# Nanobody substitutions against 2-amino-4-hydroxy-6-hydroxymethyldihydropteridine pyrophosphokinase

Target, the bacterial enzyme: MKMKNRAILSLGSNLGDRLMNLHTAMKLLTADTGELTINSSVYETEPWGLKEQPDFLNMVVGIETELSPQQLLSEIKYIEDELLREKSIRWGSRSIDIDILFFNDLVINSDILTIPHPEIANRRFVLVPLAEIFPDLIHPVLKKPVNSLLVNCSDPSEVKLFEQQKIIV

Starting nanobody, numbered sequentially along the chain: QVQLVESGGGLVQPGGSLRLSCVASGFTISDYVINWFRQAPGKEREFVAGVFFIADLIYYADSVKGRFTVSRDDAKNTVYLQMNSLKPEDTGVYYCKRNPNVFQPPLWGQGTQVTVSS

A model of the two together, with the target as the first chain:
């Protein structure tokens, strides 16, 4: 019996057809890394950091994968590069940004990979979609459920619904 | 048992008001994304309003903005839809829905009829 891992990913796009970019990234993730088990609604928010960038669309997905954390990171970088090559980079804009939020309940702190993602508790655009589909998930370092992290988040960024959650087929 | 039950529908004249309730059993309603949908005869269900209270998010379809308001009563585990300035176009069966998460499928209520006519 092969062990399957649960990875939770954040997807963001602020370049071109942002919704199409998210959907394409989900297809590539399913083809390359494992099975998509759940996805959040799509939310729109102001860019984290730079105000001049176009608004991001963000979502969170859960996958089941046989890949290691390092192998998953490598596939994610490949997917980001594929979507970047299909579209020109504009000032501060991104076709797709894919972050590993969690990998099982592992804590990894290496030069190339930090899991859980260090900014989860600081980003409303992550916490809102994450709380939608993993409300009771305990952060393995902070020892708090995602709902609590969201309630206590000091990020003032406005997060708006863009596309209702679609049924995973 | 896990369920959503809508109530508060009825017959009202144009310009009138109604308050719909969506009562949850078996889970805490404010921890989830709850949407209101409506369905007119012969049409598909359409989004009306949605809420994710713990995220402090409330959203409305353009056709109801300024007329409809979502609120809650945590003690009663209930989400409300206050509908003011009702129009004949608002006629339909109103449903509440809990969005799915990793362990929970989508959950629909049975619906409550709203009829706006003279």
């Amino acid at each position: 019996m092969k062990m399957k891992n649960r990875a939770i990913l954040s997807l963001g796009s602020n370049l071109g057809d942002r919704l199409m970019n998210l959907h394409t990234a989900m297809k590539l993730l399913t083809a390359d890394t494992g099975e998509l088990t759940i996805n959040s609604s799509v939310y729109e928010t102001e860019p984290w950091g730079l105000k001049e960038q176009p608004d991001f669309l963000n979502m969170v997905v859960g996958i089941e994968t046989e890949l290691s954390p390092q192998q998953l990171l490598s596939e994610i970088k490949y997917i980001e590069d594929e979507l970047l090559r299909e579209k020109s980079i504009r000032w501060g804009s991104r076709s797709i940004d894919i972050d590993i939020l969690f990998f099982n309940d592992l804590v990894i702190n290496s030069d190339i990979l930090t899991i859980p993602h260090p900014e989860i508790a600081n980003r409303r655009f992550v916490l809102v979609p994450l709380a939608e589909i993993f409300p009771d998930l305990i952060h393995p370092v902070l020892k708090k459920p995602v709902n609590s992290l969201l309630v206590n988040c000091s990020d003032p960024s406005e997060v708006k619904l863009f596309e209702q959650q679609k049924i995973i087929v | 048992q896990v369920q959503l039950v809508e109530s508060g529908g009825g017959l009202v004249q144009p310009g009138g008001s109604l308050r719909l309730s969506c009562v949850a059993s078996g889970f805490t309603i404010s921890d989830y994304v709850i949407n209101w949908f409506r369905q007119a005869p012969g049409k598909e269900r359409e989004f009306v309003a949605g809420v994710f209270f713990i995220a402090d998010l409330i959203y409305y379809a353009d056709s109801v903005k300024g007329r409809f308001t979502v609120s809650r009563d945590d003690a009663k585990n209930t989400v409300y839809l206050q509908m003011n300035s009702l129009k004949p176009e608002d006629t339909g069966v109103y449903y509440c829905k809990r969005n799915p998460n990793v362990f929970q499928p989508p959950l629909w209520g049975q619906g409550t009829q709203v009829t706006v006519s003279s």

All structures, and every gain, loss or tie described here, come from computation rather than measurement.

## 1. Positions 57, 101 and 102

The first candidate changes the binder's Leu57 to Ile in CDR2, and Asn101 to Ile and Val102 to Trp in CDR3. The modelled interface improves greatly, and this becomes the parent sequence.

Trp102 keeps valine's backbone hydrogen bond to target Ile133 and its contact with Phe134, while the larger ring also reaches Arg6, Thr37, Ile38, Gly62 and Glu64. Ile101 offers target Ile133 and Pro135 a nonpolar partner in place of an amide, and Ile57 stays against target Tyr43. Better hydrophobic packing may outweigh a lost hydrogen bond from binder Asn35 to target Gln164, though no single substitution can take the credit.

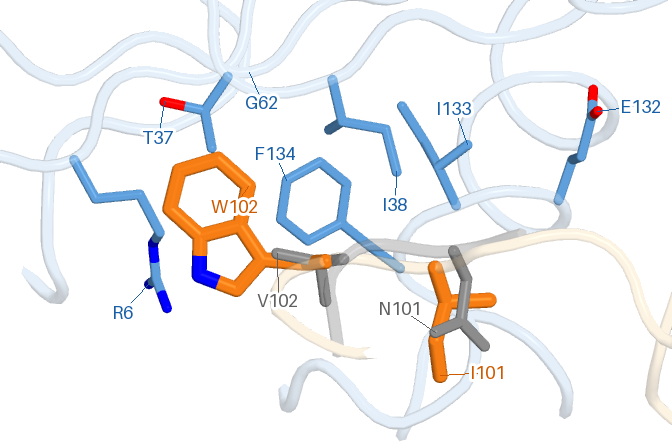
Val102 to Trp and Asn101 to Ile near target Ile38, Ile133 and Phe134, with old side chains gray, new ones orange and target residues blue. The close-ups each come from a single predicted structure, whose polar contacts are dashed; the text goes by what most predictions agree on, which may be fewer bonds.

## 2. Positions 54 and 102

With Ile54 to Leu in CDR2 and Trp102 to Val, the candidate ranks about level with the parent, which is kept.

Leu54 meets the same target residues as isoleucine: Asn147, Leu150 and Val151. Val102 gives up the ring's extra reach but holds Ile133 and Phe134, and binder Asn35 regains its bond to Gln164. Tryptophan's broad footprint thus seems dispensable in this combination.

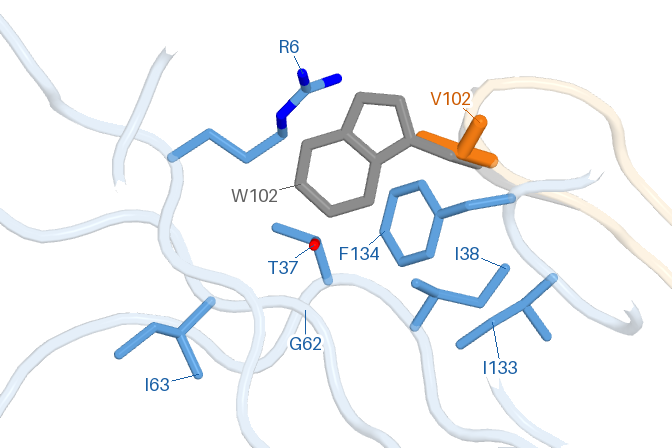
Trp102 to Val beside target Arg6, Ile38, Ile133 and Phe134.

## 3. Positions 55 and 57

Ala55 to Thr and Ile57 to Phe, both in CDR2, make predicted binding much weaker. Neither is adopted.

In the parent, Ala55 lies against target Val128 and hydrogen-bonds through its backbone to Arg124, while Ile57 touches Tyr43. Both replacements add bulk and could crowd the loop, but the candidate has no reliable modelled pose to show this.

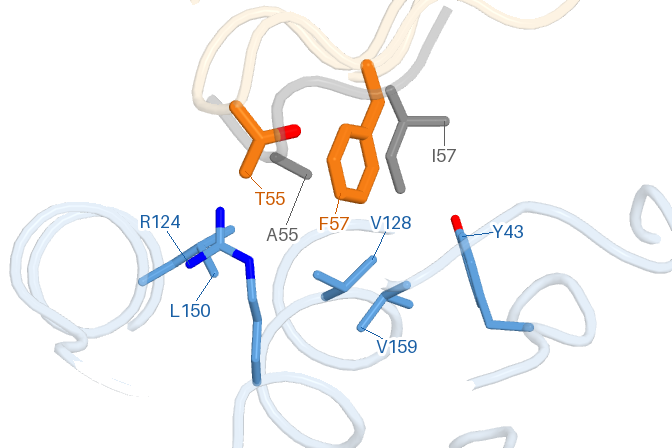
Ile57 to Phe and Ala55 to Thr near target Tyr43, Arg124 and Val128.

## 4. Positions 55 and 57

The next pair, Ala55 to Leu and Ile57 to Leu, ranks far lower and is discarded.

Again the binder cannot be placed with confidence. Leu57 already sat against target Tyr43 in the starting design, so suspicion falls on Leu55, which may be too large to let the backbone approach target Arg124.

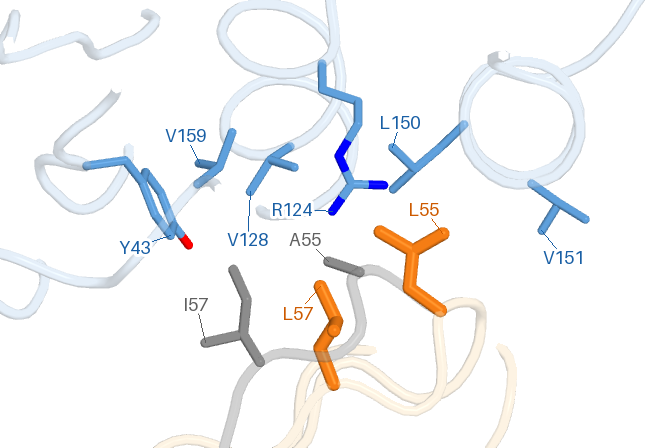
Ala55 to Leu and Ile57 to Leu with target Tyr43, Arg124 and Val128.

## 5. Positions 57 and 59

When CDR2 takes Ile57 to Phe and Tyr59 to His, the modelled interface deteriorates sharply. The parent stands.

Phe57 retains target Tyr43 and adds Leu161. His59 still touches Leu161 but loses tyrosine's contact with Gln164. These modest changes do not explain so large a drop, although a rigid ring may fit poorly at 57.

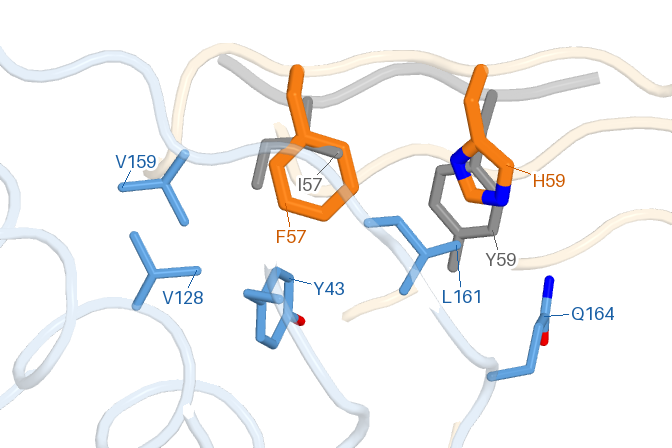
Ile57 to Phe and Tyr59 to His near target Tyr43, Leu161 and Gln164.

## 6. Positions 52 and 57

Combining Phe52 to Tyr with Ile57 to Thr in CDR2 gives far weaker predicted binding, so both are dropped.

The parent's Phe52 rests on target Val128, Ala131 and Glu132. Tyrosine adds a hydroxyl that may lack room there, while threonine makes the contact with target Tyr43 more polar. Without a dependable pose, either explanation is conjecture.

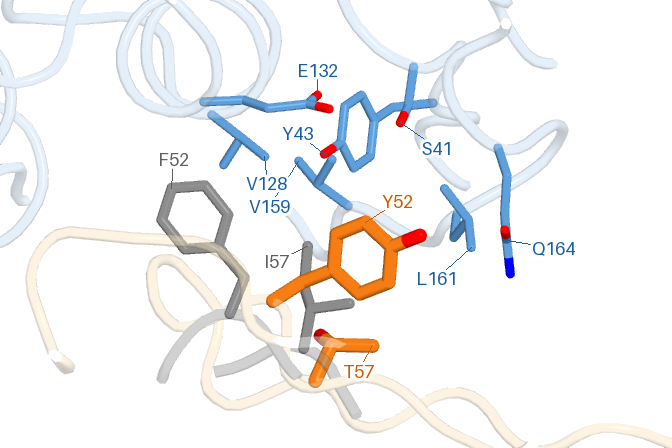
Phe52 to Tyr and Ile57 to Thr, laid onto the parent's pose, near target Tyr43, Val128 and Glu132.

## 7. Positions 59 and 97

Tyr59 to Arg in CDR2 and Lys97 to Ala in CDR3 leave the ranking essentially unchanged, and the parent is retained.

Arg59 keeps target Leu161 but not Gln164, which binder Phe47 also leaves. Lys97 only grazed target Ile167, and alanine makes no lasting contact. Binder Phe37, Asn99 and Pro106 now meet Ile167, perhaps offsetting the losses.

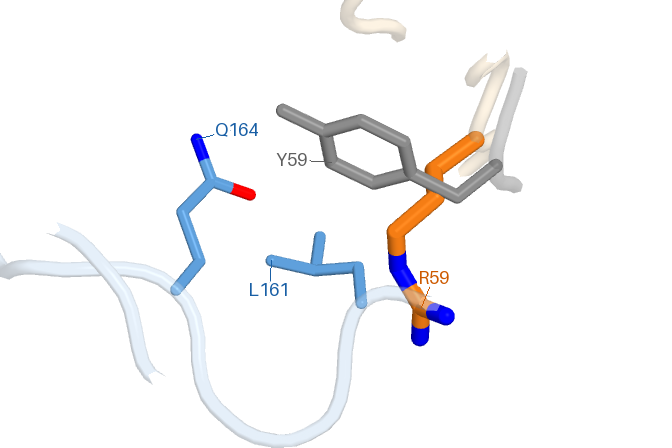
Tyr59 to Arg beside target Leu161 and Gln164.

## 8. Positions 32 and 57

Predicted binding holds about steady with Tyr32 to Val in CDR1 and Ile57 to Leu. Neither is carried forward.

Val32 loses tyrosine's packing against target Pro135 and its hydrogen bond to Asp136. Binder Trp102 picks up Asp136 and Leu137 while leaving Thr37, Ile38 and Gly62. Leu57 still meets target Tyr43, and its tolerance here further implicates Leu55 in candidate 4.

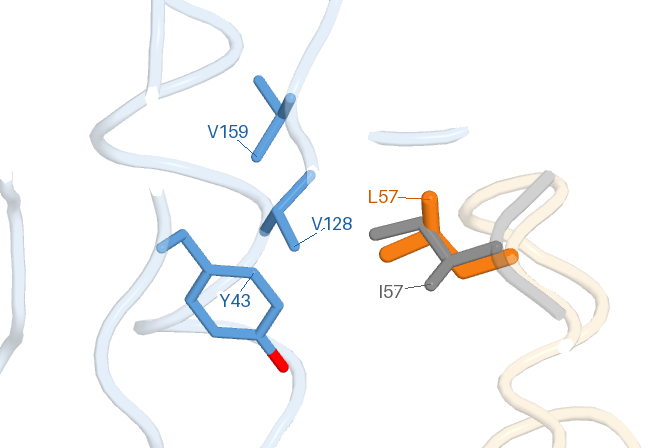
Ile57 to Leu near target Tyr43, Val128 and Val159.

## 9. Positions 31 and 59

A candidate with Asp31 to Ile in CDR1 and Tyr59 to Gln ranks much like the parent, which stays in place.

Asp31 only brushed target Pro135 and Asn147, whereas isoleucine settles against Asn147. Gln59 trades packing on target Leu161 and Gln164 for a hydrogen bond to Gln164, and binder Asp56 forms a salt bridge with target Arg124. The new polar contacts bring no net gain, possibly because water competes for them.

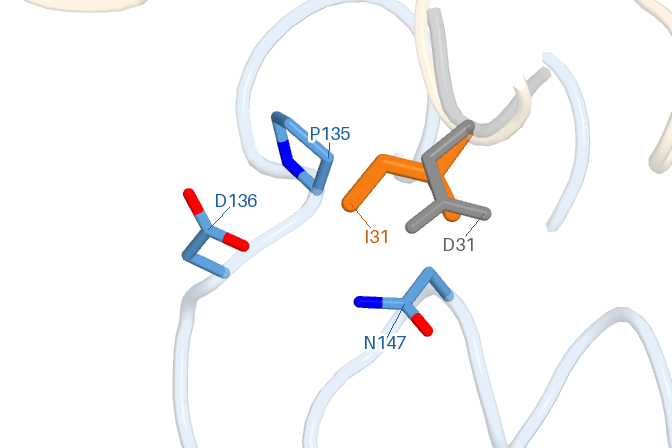
Asp31 to Ile near target Pro135, Asp136 and Asn147.

## 10. Positions 30 and 100

Ser30 to Arg in CDR1 and Pro100 to Gly in CDR3 make predicted binding stronger. This candidate is the new parent sequence.

Neither residue at 30 has a persistent target contact. Pro100 leaned on target Gln165, while Gly100 hydrogen-bonds to it through the backbone. Binder Asn99 gains a hydrogen bond to target Ser41, and Ile54 loses target Leu150. Removing proline's ring frees a backbone NH and loosens the loop, a plausible source of the gain, though Arg30 may contribute indirectly.

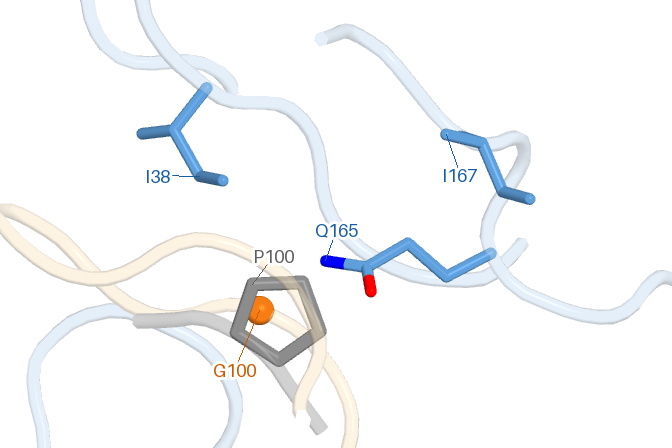
Pro100 to Gly with target Ile38, Gln165 and Ile167.

## 11. Positions 31 and 55

The modelled interface deteriorates severely with Asp31 to His and Ala55 to Ile, and both are rejected.

His31 gains a hydrogen bond to target Asp136, but Ile55 abandons Arg124 and Val128 for Leu150. Its neighbours shift too: Ile54 leaves target Val151, and Ile57 leaves Tyr43 and Val128. New contacts from binder Phe37, Phe47 and Phe52 do not compensate. As with threonine and leucine, extra bulk at 55 appears to unseat CDR2.

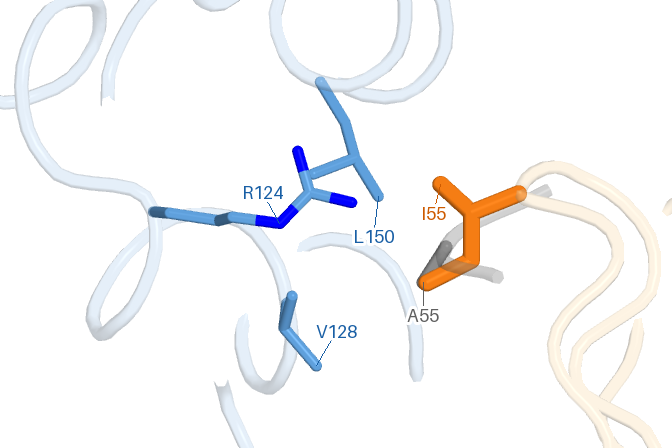
Ala55 to Ile near target Arg124, Val128 and Leu150.

## 12. Positions 31 and 59

With Asp31 to Asn and Tyr59 to Ser, the candidate ranks higher and becomes the parent sequence.

Asn31 only skims target Pro135 and Asn147. Ser59 preserves tyrosine's contact with target Leu161, and the binder's framework Phe37 now meets Gln164. Shedding a charge near target Asp136 or a bulky ring near Leu161 might help, but the contacts do not settle which.

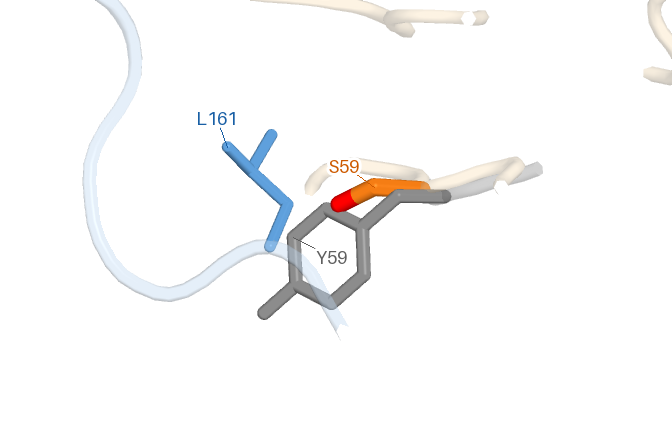
Tyr59 to Ser beside target Leu161.

## 13. Positions 52 and 54

Phe52 to Met together with Ile54 to Phe greatly weakens predicted binding. The parent is unchanged.

Met52 keeps target Val128 and Glu132 but loses Ala131. Phe54 lies against Ala131 and Leu150 instead of Asn147 and Val151, and binder Ala55 slips off Val128. All these side chains are hydrophobic, so shape seems to matter against this helical surface.

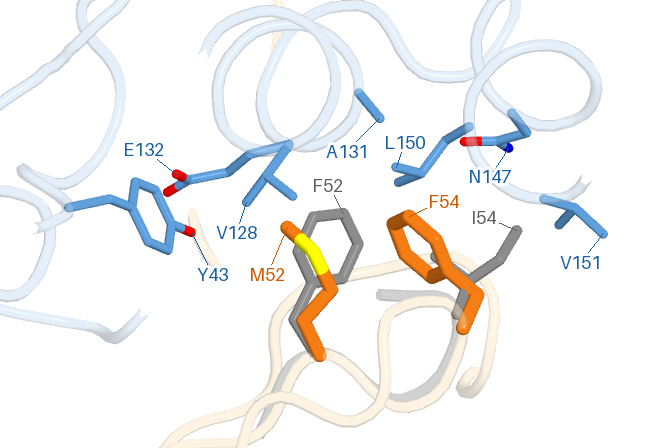
Phe52 to Met and Ile54 to Phe near target Val128, Ala131, Asn147 and Leu150.

## 14. Positions 57, 59 and 102

Ile57 to Leu, Ser59 to Leu and Trp102 to Ile together rank far lower, and none is kept.

Ile102 retains target Ile38, Phe134 and the backbone bond to Ile133, but loses the rest of tryptophan's patch. Leu57 exchanges target Val128 for Lys160, and Leu59 stays on Leu161. At target Gln164, a bond from binder Asn35 replaces packing by Phe37. Reduced packing may be responsible, yet Leu57 and a smaller residue at 102 were each tolerated earlier.

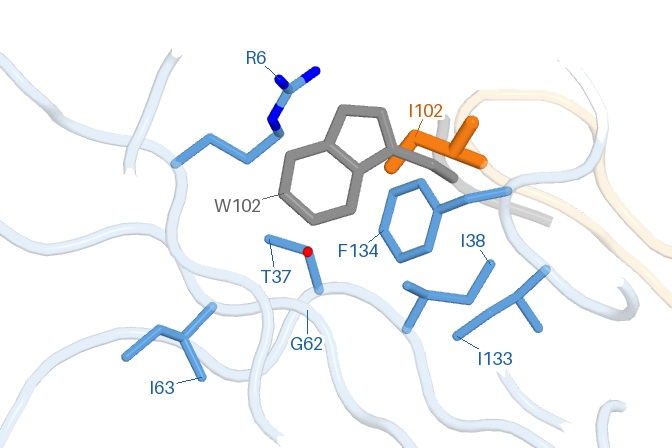
Trp102 to Ile near target Arg6, Ile38, Ile133 and Phe134.

## 15. Positions 101 and 102

Reverting Ile101 to Asn and Trp102 to Val makes the modelled interface deteriorate markedly. The parent keeps both residues.

Asn101 still touches target Ile133 and Pro135, while Val102 reaches only Ile133 and Phe134. Binder Tyr32 leaves Pro135, and new hydrogen bonds from Asn35 and Ser59 do not make up the difference. Since Val102 was tolerated alongside Ile101 in candidate 2, an amide at 101 may suit this nonpolar spot poorly, although the candidates differ elsewhere too.

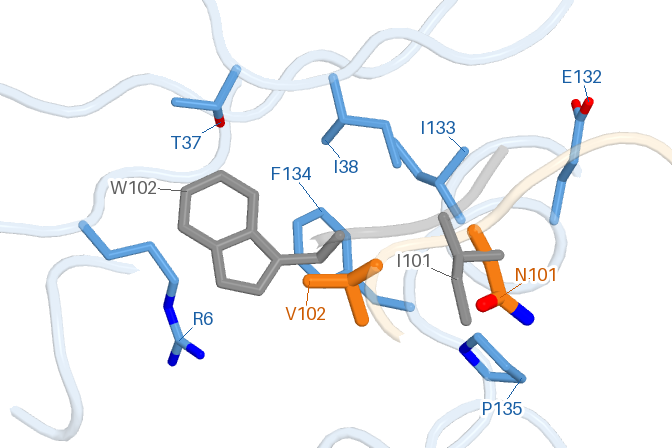
Trp102 to Val and Ile101 to Asn near target Ile38, Ile133, Phe134 and Pro135.

## 16. Positions 57, 99 and 106

Predicted binding is much weaker after Ile57 to Val and, in CDR3, Asn99 to Ile and Pro106 to Ala. All are set aside.

The shorter Val57 keeps target Tyr43 but loses Val128 and Val159. Ile99 touches target Glu132 but cannot reproduce asparagine's hydrogen bonds to it and Ser41. Ala106 loses target Ile167, and the bond from Gly100 to Gln165 disappears. The loss of this polar network is a likely contributor.

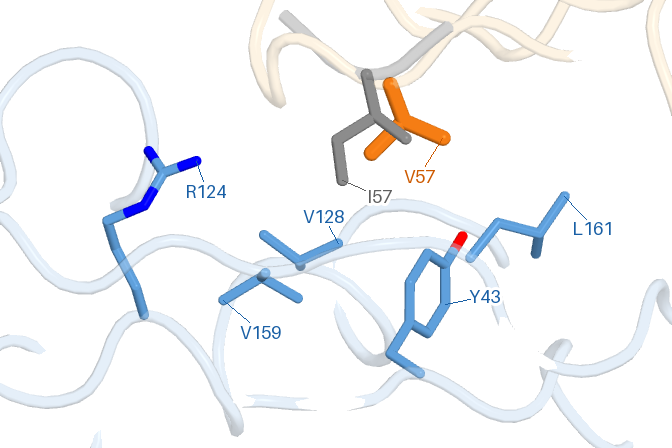
Ile57 to Val near target Tyr43, Val128 and Val159.

## 17. Positions 54 and 101

Ile54 to Val with Ile101 to Thr makes little difference to the ranking, so the parent remains.

Val54 holds target Asn147 and swaps Val151 for Leu150. Thr101 keeps target Ile133 and Pro135, though binder Tyr32 leaves Pro135. Both replacements share isoleucine's branching near the backbone, which may preserve the fit.

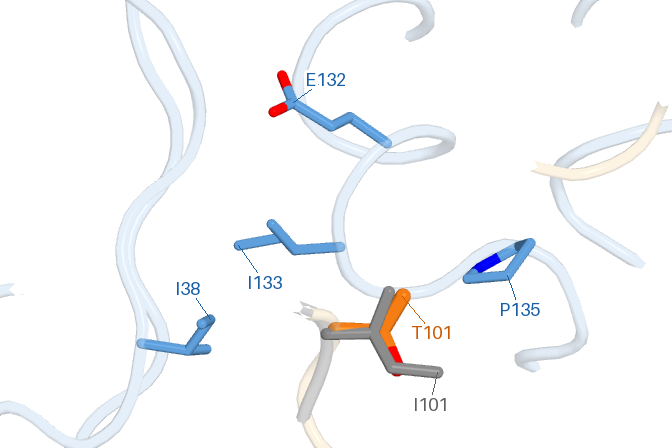
Ile101 to Thr beside target Ile133 and Pro135.

## 18. Positions 59 and 97

Ser59 to Glu and Lys97 to Gln rank lower than the parent and are not adopted.

Glu59 brings a charge against the target's nonpolar Leu161, though Arg59 was tolerated there. Gln97 loses the hydrogen bond that Lys97 makes to target Gln164 in this parent, and binder Phe37 also leaves Gln164. That loss may matter now, whereas Lys97 had hardly any contact to lose in candidate 7.

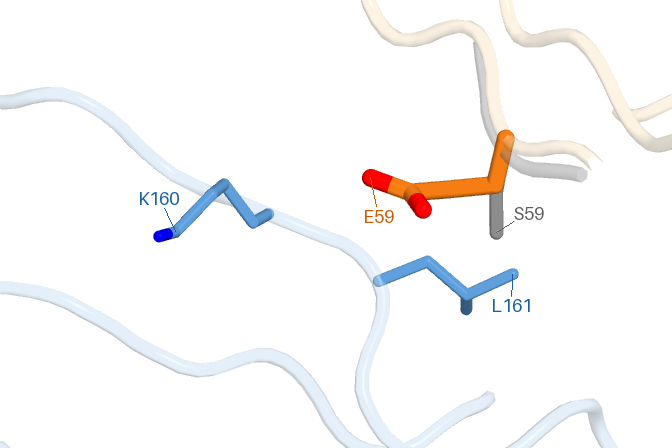
Ser59 to Glu near target Lys160 and Leu161.

## The resulting design

Candidate 12 is the best overall, ranking far above the start with a confidently predicted interface. It carries Ser30 to Arg, Asp31 to Asn, Leu57 to Ile, Tyr59 to Ser, Pro100 to Gly, Asn101 to Ile and Val102 to Trp.

Final sequence: QVQLVESGGGLVQPGGSLRLSCVASGFTIRNYVINWFRQAPGKEREFVAGVFFIADIISYADSVKGRFTVSRDDAKNTVYLQMNSLKPEDTGVYYCKRNGIWFQPPLWGQGTQVTVSS

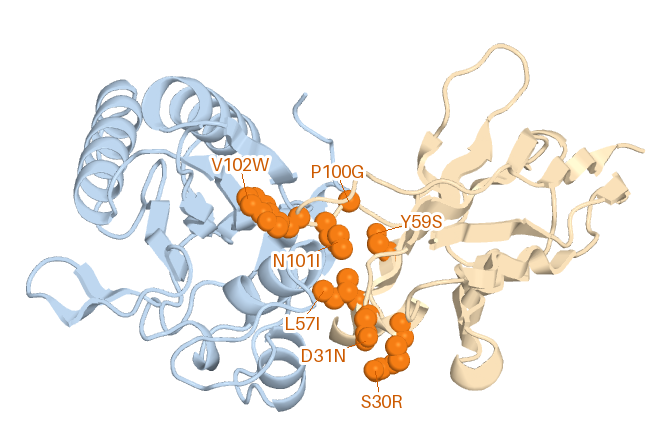
The final complex, with the target pale blue, the binder pale orange and side chains that differ from the start as orange spheres.

## What this target wants from a binder

Every candidate combines substitutions, so preferences at single positions are inferences. In CDR2, the predictions favor Phe52 against target Val128, Ala131 and Glu132, an aliphatic residue at 54 near Asn147, and a small Ala55 whose backbone reaches Arg124. Ile or Leu suits 57 against target Tyr43. Position 59, beside target Leu161, is more permissive, with serine in the best design.

In CDR3, they favor hydrogen bonds from Asn99 to target Ser41 and Glu132, from Gly100 to Gln165, and probably from Lys97 to Gln164. Ile or Thr suits 101 against target Ile133 and Pro135. Trp102 covers the patch around target Ile38 and Phe134 while its backbone bonds to Ile133, although valine can serve in some combinations.

The clearest thing to avoid is a larger side chain at 55. The predictions also disfavor combinations that replace Phe52 or Asn99, put phenylalanine at 54 or 57, or restore both Asn101 and Val102.